Q: How can a binder cover a site that mixes oily side chains, which favor burial, with charged ones, which need water or a partner? That is the problem posed by a DUF4440 domain-containing protein from Bacillales.

The target sequence is: MTFHFNEAVNDVEDKQLEEHILLLEKQVMEYDYQKLSSLLAEDFREFGNSGTKYTKQDQLDSVINKNSPKHNNRFSVTEFKVNMLSPDVVLATYKTLRERDLKQSLRSSIWQNNGERWQMTFHQGTPTS

The starting nanobody is: QVQLVESGGGLVQAGGSLRLSCAASGFTLSIENIHWYRQAPGKEREWVAAILSYGDTPHYADSVKGRFTISRDNAKNTVYLQMNSLKPEDTAVYYCNVLREDGILQPYDYWGQGTQVTVSA

Here is the predicted structure of the unmutated complex.
Amino acid sequence: MTFHFNEAVNDVEDKQLEEHILLLEKQVMEYDYQKLSSLLAEDFREFGNSGTKYTKQDQLDSVINKNSPKHNNRFSVTEFKVNMLSPDVVLATYKTLRERDLKQSLRSSIWQNNGERWQMTFHQGTPTS
Amino acid sequence: QVQLVESGGGLVQAGGSLRLSCAASGFTLSIENIHWYRQAPGKEREWVAAILSYGDTPHYADSVKGRFTISRDNAKNTVYLQMNSLKPEDTAVYYCNVLREDGILQPYDYWGQGTQVTVSA
Repeated sequence: MTFHFNEAVNDVEDKQLEEHILLLEKQVMEYDYQKLSSLLAEDFREFGNSGTKYTKQDQLDSVINKNSPKHNNRFSVTEFKVNMLSPDVVLATYKTLRERDLKQSLRSSIWQNNGERWQMTFHQGTPTS
Repeated sequence: QVQLVESGGGLVQAGGSLRLSCAASGFTLSIENIHWYRQAPGKEREWVAAILSYGDTPHYADSVKGRFTISRDNAKNTVYLQMNSLKPEDTAVYYCNVLREDGILQPYDYWGQGTQVTVSA
């Protein structure tokens, strides 16, 4: 039986990248202005369920709105998976459960490494039945 | 514009039945979790029932289990609350509610104006 050392190393690196991106996704959900400003790319876009497009500034504005219900929007994340589309571009896909009312959504994000850090360039959620 | 409109309230004797409707416009009701709340005079608004988008799964407060049934008609974009074996303590204004999520950082509540249910002894 031949040991495939390179496959075992790649599995560890893939799991480490996946855990890192998952941490960043959870930080986007924390309603923290400084983290969000660092984590979103300047050309960030999100497509909302209504068909509305959201920019980085839209997300930052929503965080500084004192009426935002930060503590009421906790999410549980499951089925988190990362696919490398290129050495510097990652597709993240996962499921969220919104704990307040048990709403489930499938989500996708594109993350890009700019040479210094990973930033989210795109997000879209799709509610499930 | 997103709108929820309740109807079907009225005056009924104890032991009677009513069917409430919540008609939605401006969004697709089938992909949202829909809640019924009620508020009696001088009391806080209390949760009554919900129907989740996943599997059309109903949930009920203990005080109404076995008496109330929530259902959804996606073709009419409407949620119903069938209320049987009504008691005077069910007297309240009944509200339909959805917590929408348009984007991951863009959640917000919508409420209807409510419909009055009065159960006489």

A: Its CDR3 loop supplies most of the contacts, both nonpolar and polar, with support from CDR1 and CDR2. Every structure and outcome here is computed, and nothing is measured. Numbering runs sequentially along each chain, and each candidate is compared with the parent, the best design so far.

Q: What does L99K do in CDR3?

A: It is predicted to bind worse. Leu99 lies against target Arg98 and Arg100, whereas the lysine variant cannot be placed reliably. Those arginines probably repel the added positive charge.

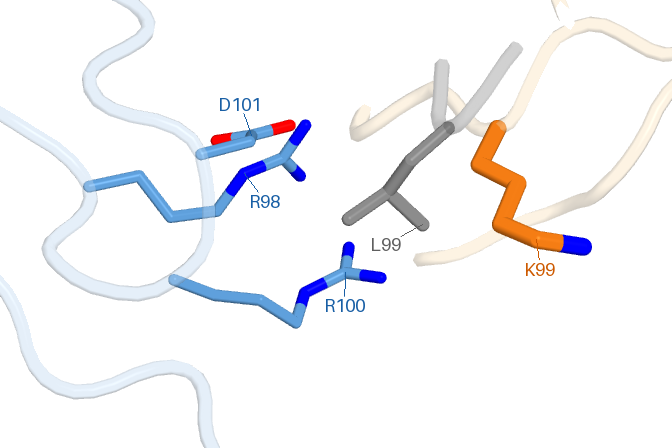
L99K is shown with target Arg98, Arg100 and Asp101, with the old side chain gray, the new one orange and target residues blue. Here and below, any dashes link polar atoms that lie close in one sampled model; the description keeps to bonds found in a majority of the models.

Q: And I104L, further along that loop?

A: This is expected to help, and it becomes the parent. Isoleucine touches target Met29, Arg107 and His123; leucine keeps His123 and reaches target Val28, Phe44 and Met120. A backbone hydrogen bond to target Glu46 survives. Moving the side chain's branch point outward may suit this largely nonpolar pocket.

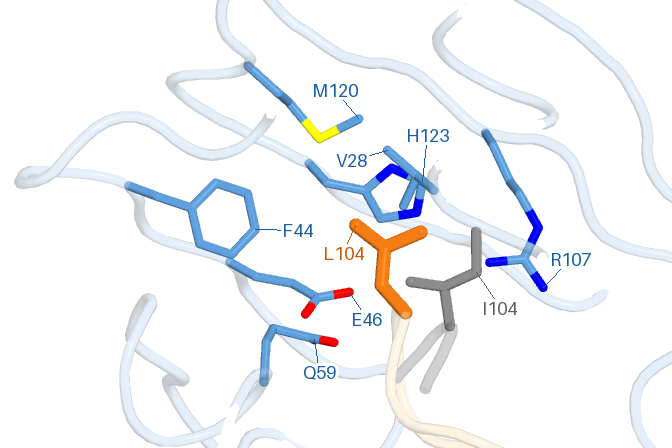
I104L is shown among target Val28, Phe44, Glu46, Met120 and His123.

Q: What about N33H in CDR1 with Y54I in CDR2?

A: The pair comes out ahead in the prediction and is kept. His33 rests against target Asp101, which asparagine hydrogen-bonds, and still touches target Lys103. Ile54 covers target Thr128 and Ser129 as tyrosine does. These similar contacts leave the gain unexplained.

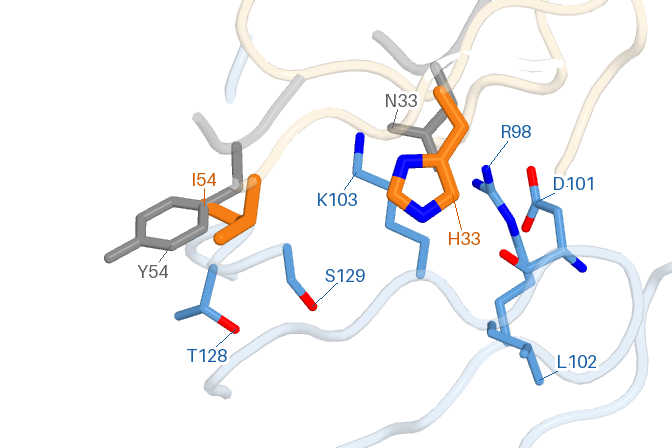
N33H and Y54I appear with target Asp101, Lys103, Thr128 and Ser129.

Q: How does P107Y in CDR3 fare?

A: It is predicted to be harmless, with no clear gain, so the parent stays. Either ring lies against target Asn73 and Phe75.

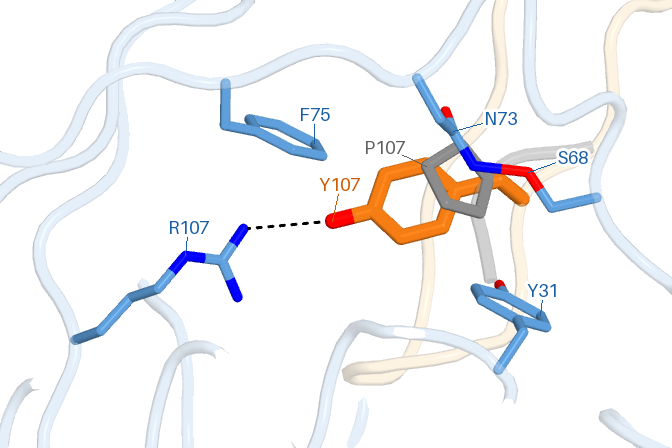
P107Y is shown near target Asn73 and Phe75.

Q: Suppose P107Y comes with L52Y and S53T in CDR2?

A: That candidate is predicted to bind better and becomes the parent. Unlike leucine, Tyr52 has a steady partner, hydrogen-bonding to the backbone of target Asp101. Thr53 firms up serine's glancing contact with target Ser129. The binder shifts, and Tyr107 now meets target Pro69. Since P107Y alone changes little, the CDR2 mutations plausibly contribute, though neither is isolated.

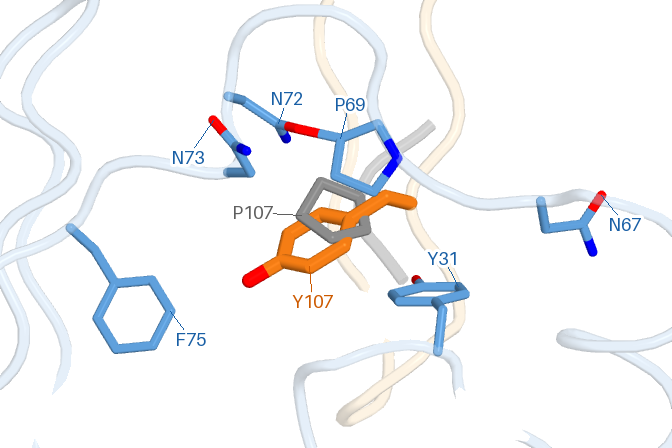
P107Y is shown with target Pro69, Asn73 and Phe75.

Q: What of I31L, E32D and I34N in CDR1, plus T57S in CDR2?

A: Together they are predicted to improve binding, and all are carried forward. Glu32 forms a salt bridge with target Lys103; the shorter Asp32 pairs with both Lys103 and Arg98, despite the like charge of target Asp101 nearby. Binder residue 31 moves from target Asn49 to Ser50, while positions 34 and 57 make no steady contact. The extra salt bridge may matter, but credit belongs to the group.

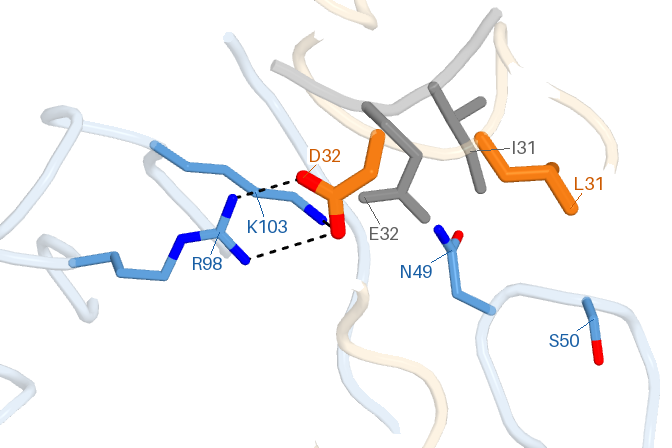
I31L and E32D appear with target Asn49, Ser50, Arg98 and Lys103.

Q: And I54G with the CDR3 mutations R100Y, Q106H and Y107L?

A: They come out level in the prediction and are not kept. Glycine gives up isoleucine's contacts with target Pro127 through Ser129, and Leu107 keeps target Pro69 but loses Arg74, Phe75 and Arg98. His106 loses a hydrogen bond to target Ser62 but adds packing against Asp58 and Gln59. Binder residue 100 only grazes target Ser50 either way. Gains and losses may cancel.

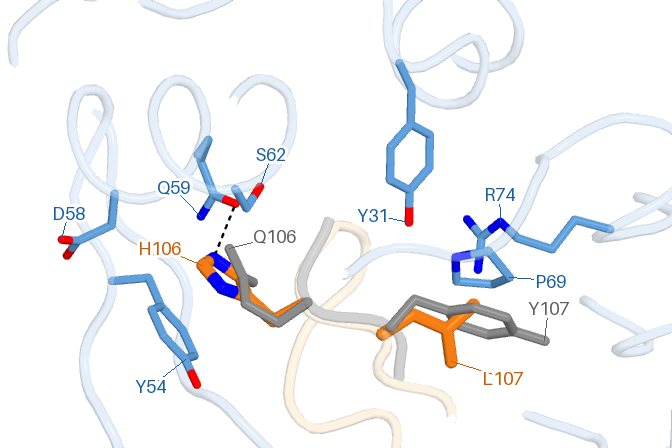
Q106H and Y107L appear with target Tyr54, Asp58, Gln59 and Pro69.

Q: What happens with D32L, Y52Q, L99T and L105F, spanning all three loops?

A: Binding is predicted to be far worse, and no dependable bound arrangement emerges. The mutations remove Asp32's charge and alter Leu99, beside the target's arginines, and Leu105, which nestles against target Tyr31, Leu36 and Gln59. Tyr52 by now only brushes the target. No single culprit can be named.

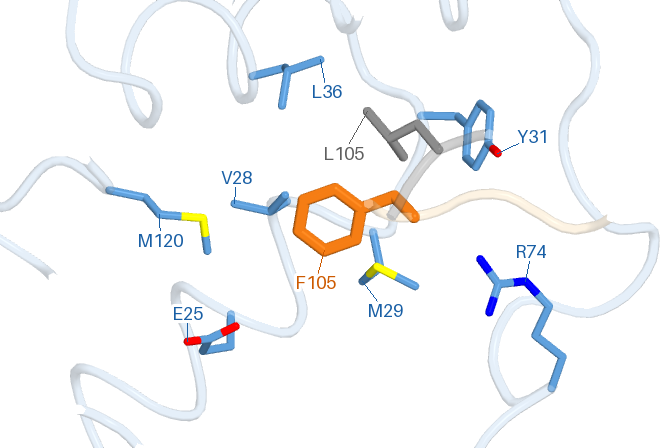
L105F, laid onto the parent's pose, is shown with target Met29, Tyr31 and Leu36.

Q: How about D32I, H33L and L104P?

A: These are expected to hurt badly, leaving the binder's placement uncertain. Isoleucine cannot make Asp32's salt bridges, and leucine replaces the histidine beside target Asp101 and Lys103. Proline lacks a backbone NH, so it may forfeit Leu104's hydrogen bond to target Glu46.

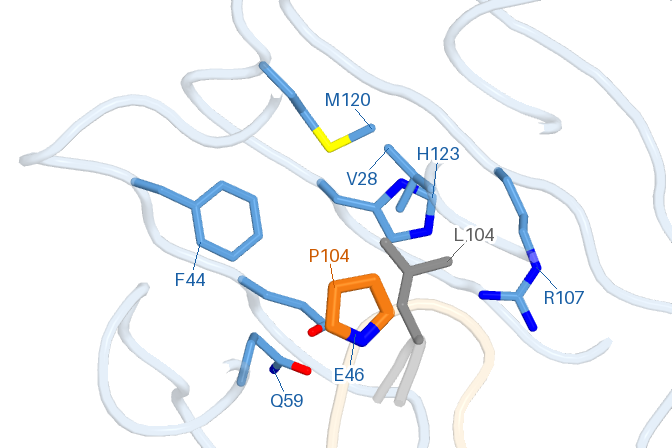
L104P is shown with target Glu46, Met120 and His123.

Q: What do L105R, Y107V and D109Y do in CDR3?

A: They are predicted to impair binding severely, with no trustworthy model of the complex. Likely costs include a charge in Leu105's largely nonpolar seat, a smaller side chain where Tyr107 covers target Pro69 and Phe75, and the loss of Asp109's salt bridge to target Arg100.

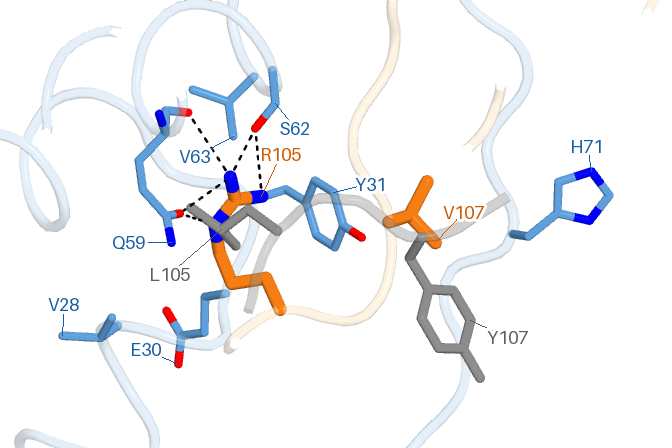
L105R and Y107V appear with target Tyr31, Gln59, Val63 and His71.

Q: And L31T with the CDR3 mutation Y108D?

A: This candidate comes out far behind in the prediction. Leu31's contact with target Ser50 gives way to a faint one with Lys103. Asp108 gains a salt bridge to target Lys66 in place of tyrosine's packing against Asn67, apparently too little to offset the losses.

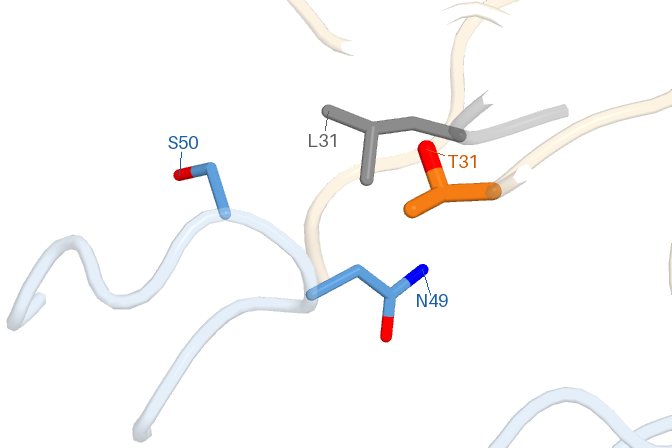
L31T is shown near target Asn49 and Ser50.

Q: What about H35F in CDR1 with E101D in CDR3?

A: The pair is predicted to be very harmful. Phe35 still touches target Asp101 but cannot make histidine's hydrogen bond to it. The binder's Glu101 pairs with target Arg98, Lys103 and Arg107, whereas aspartate keeps only Arg98, presumably for lack of reach.

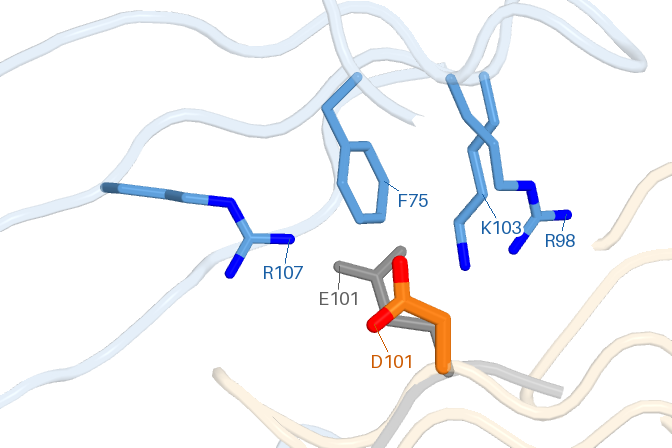
E101D is shown with target Phe75, Arg98, Lys103 and Arg107.

Q: How do L31V, L104K and D109N compare with the parent?

A: They are predicted to bind worse. Lys104 finds a salt bridge to target Glu25, but brings charge into the oily pocket near target Arg107. Asn109 loses the salt bridge to target Arg100, and Val31 no longer rests on target Ser50. Any of these could contribute.

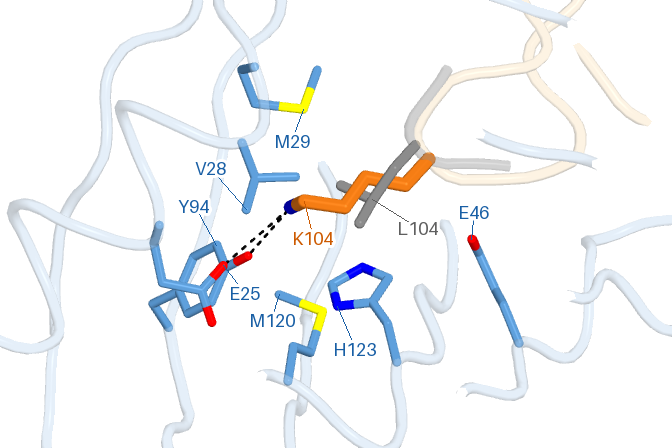
L104K is shown among target Glu25, Val28, Met29, Tyr94 and Met120.

Q: What follows from D102P and Y108I in CDR3?

A: They are expected to hurt greatly. Asp102 anchors hydrogen bonds to target Asn49, Ser50 and Tyr54; proline makes only a backbone bond to target Gln59. The binder shifts, its residue 108 moves from target Asn67 to Pro69 and His71, and its Ile54 leaves the target's tail.

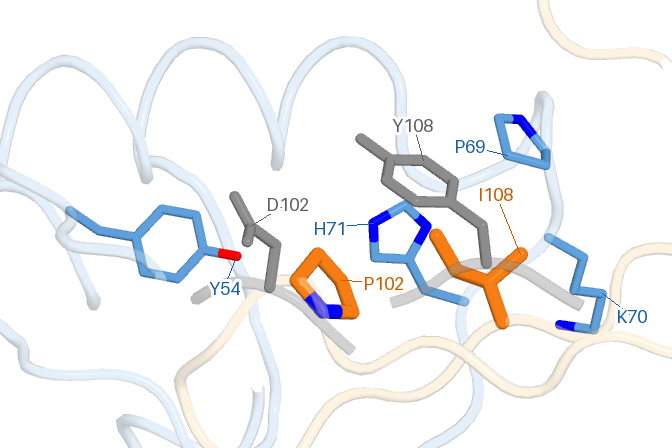
D102P and Y108I appear with target Tyr54, Pro69 and His71, with the parent laid onto the new pose.

Q: And L29F in CDR1?

A: Predicted binding is essentially unchanged, so the parent stays. Neither side chain steadily touches the target.

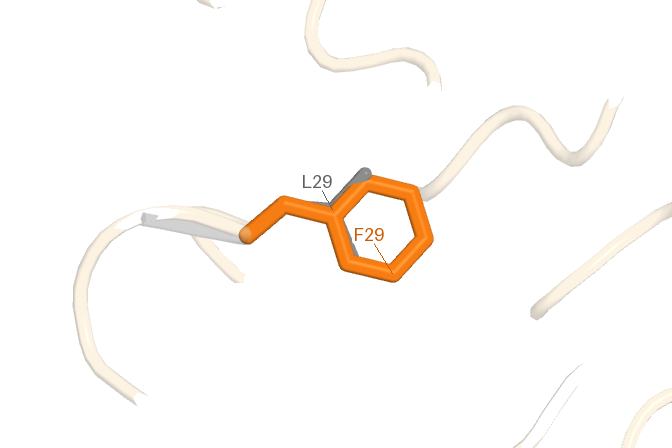
L29F is shown with no target residue close enough to draw.

Q: What does R100Y do alone?

A: It is predicted to be helpful and is kept. Both side chains merely graze target Ser50, so direct contact does not explain the gain. Elsewhere, binder Glu101 adds a salt bridge to target Arg74, and binder Leu105 reaches target Val63, suggesting that the loop settles differently.

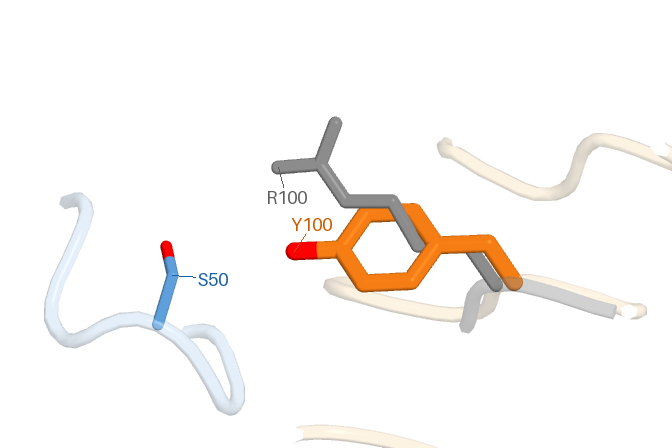
R100Y is shown beside target Ser50.

Q: Which design is best overall?

A: The one carrying I31L, E32D, N33H, I34N, L52Y, S53T, Y54I, T57S, R100Y, I104L and P107Y, which is predicted to bind far better than the start.

Its sequence is: QVQLVESGGGLVQAGGSLRLSCAASGFTLSLDHNHWYRQAPGKEREWVAAIYTIGDSPHYADSVKGRFTISRDNAKNTVYLQMNSLKPEDTAVYYCNVLYEDGLLQYYDYWGQGTQVTVSA

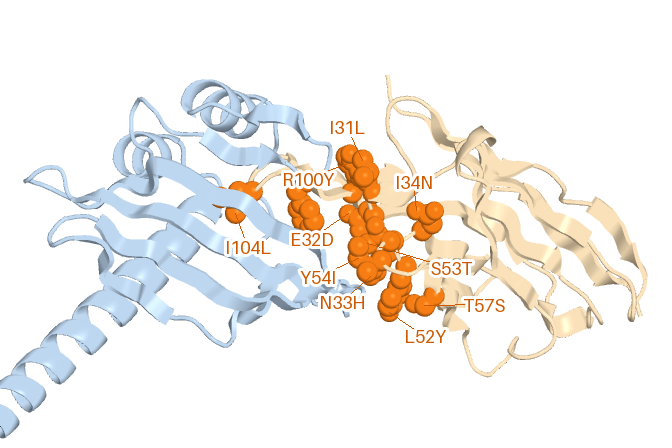
The final complex has the target pale blue, the binder pale orange and side chains that differ from the start as orange spheres.

Q: So what does this target want from a binder?

A: The predictions favor a CDR3 that combines nonpolar and acidic side chains. Leu104 fills the pocket by target Met120 and His123, and Leu105 lies against target Tyr31 and Leu36. Glu101 reaches the target's arginines, Asp102 hydrogen-bonds around target Asn49 and Ser50, and Asp109 pairs with target Arg100. Tyrosine is preferred to arginine at binder position 100. In CDR1, the favored design has Asp32 facing target Arg98 and Lys103, and His35 bonding to target Asp101.

The predictions argue against positive charge at binder positions 99, 104 and 105, proline at 102 or 104, shortening Glu101, and removing the acids that form salt bridges. Apart from the lysine at 99, those warnings rest on combined mutations, so each is less certain on its own.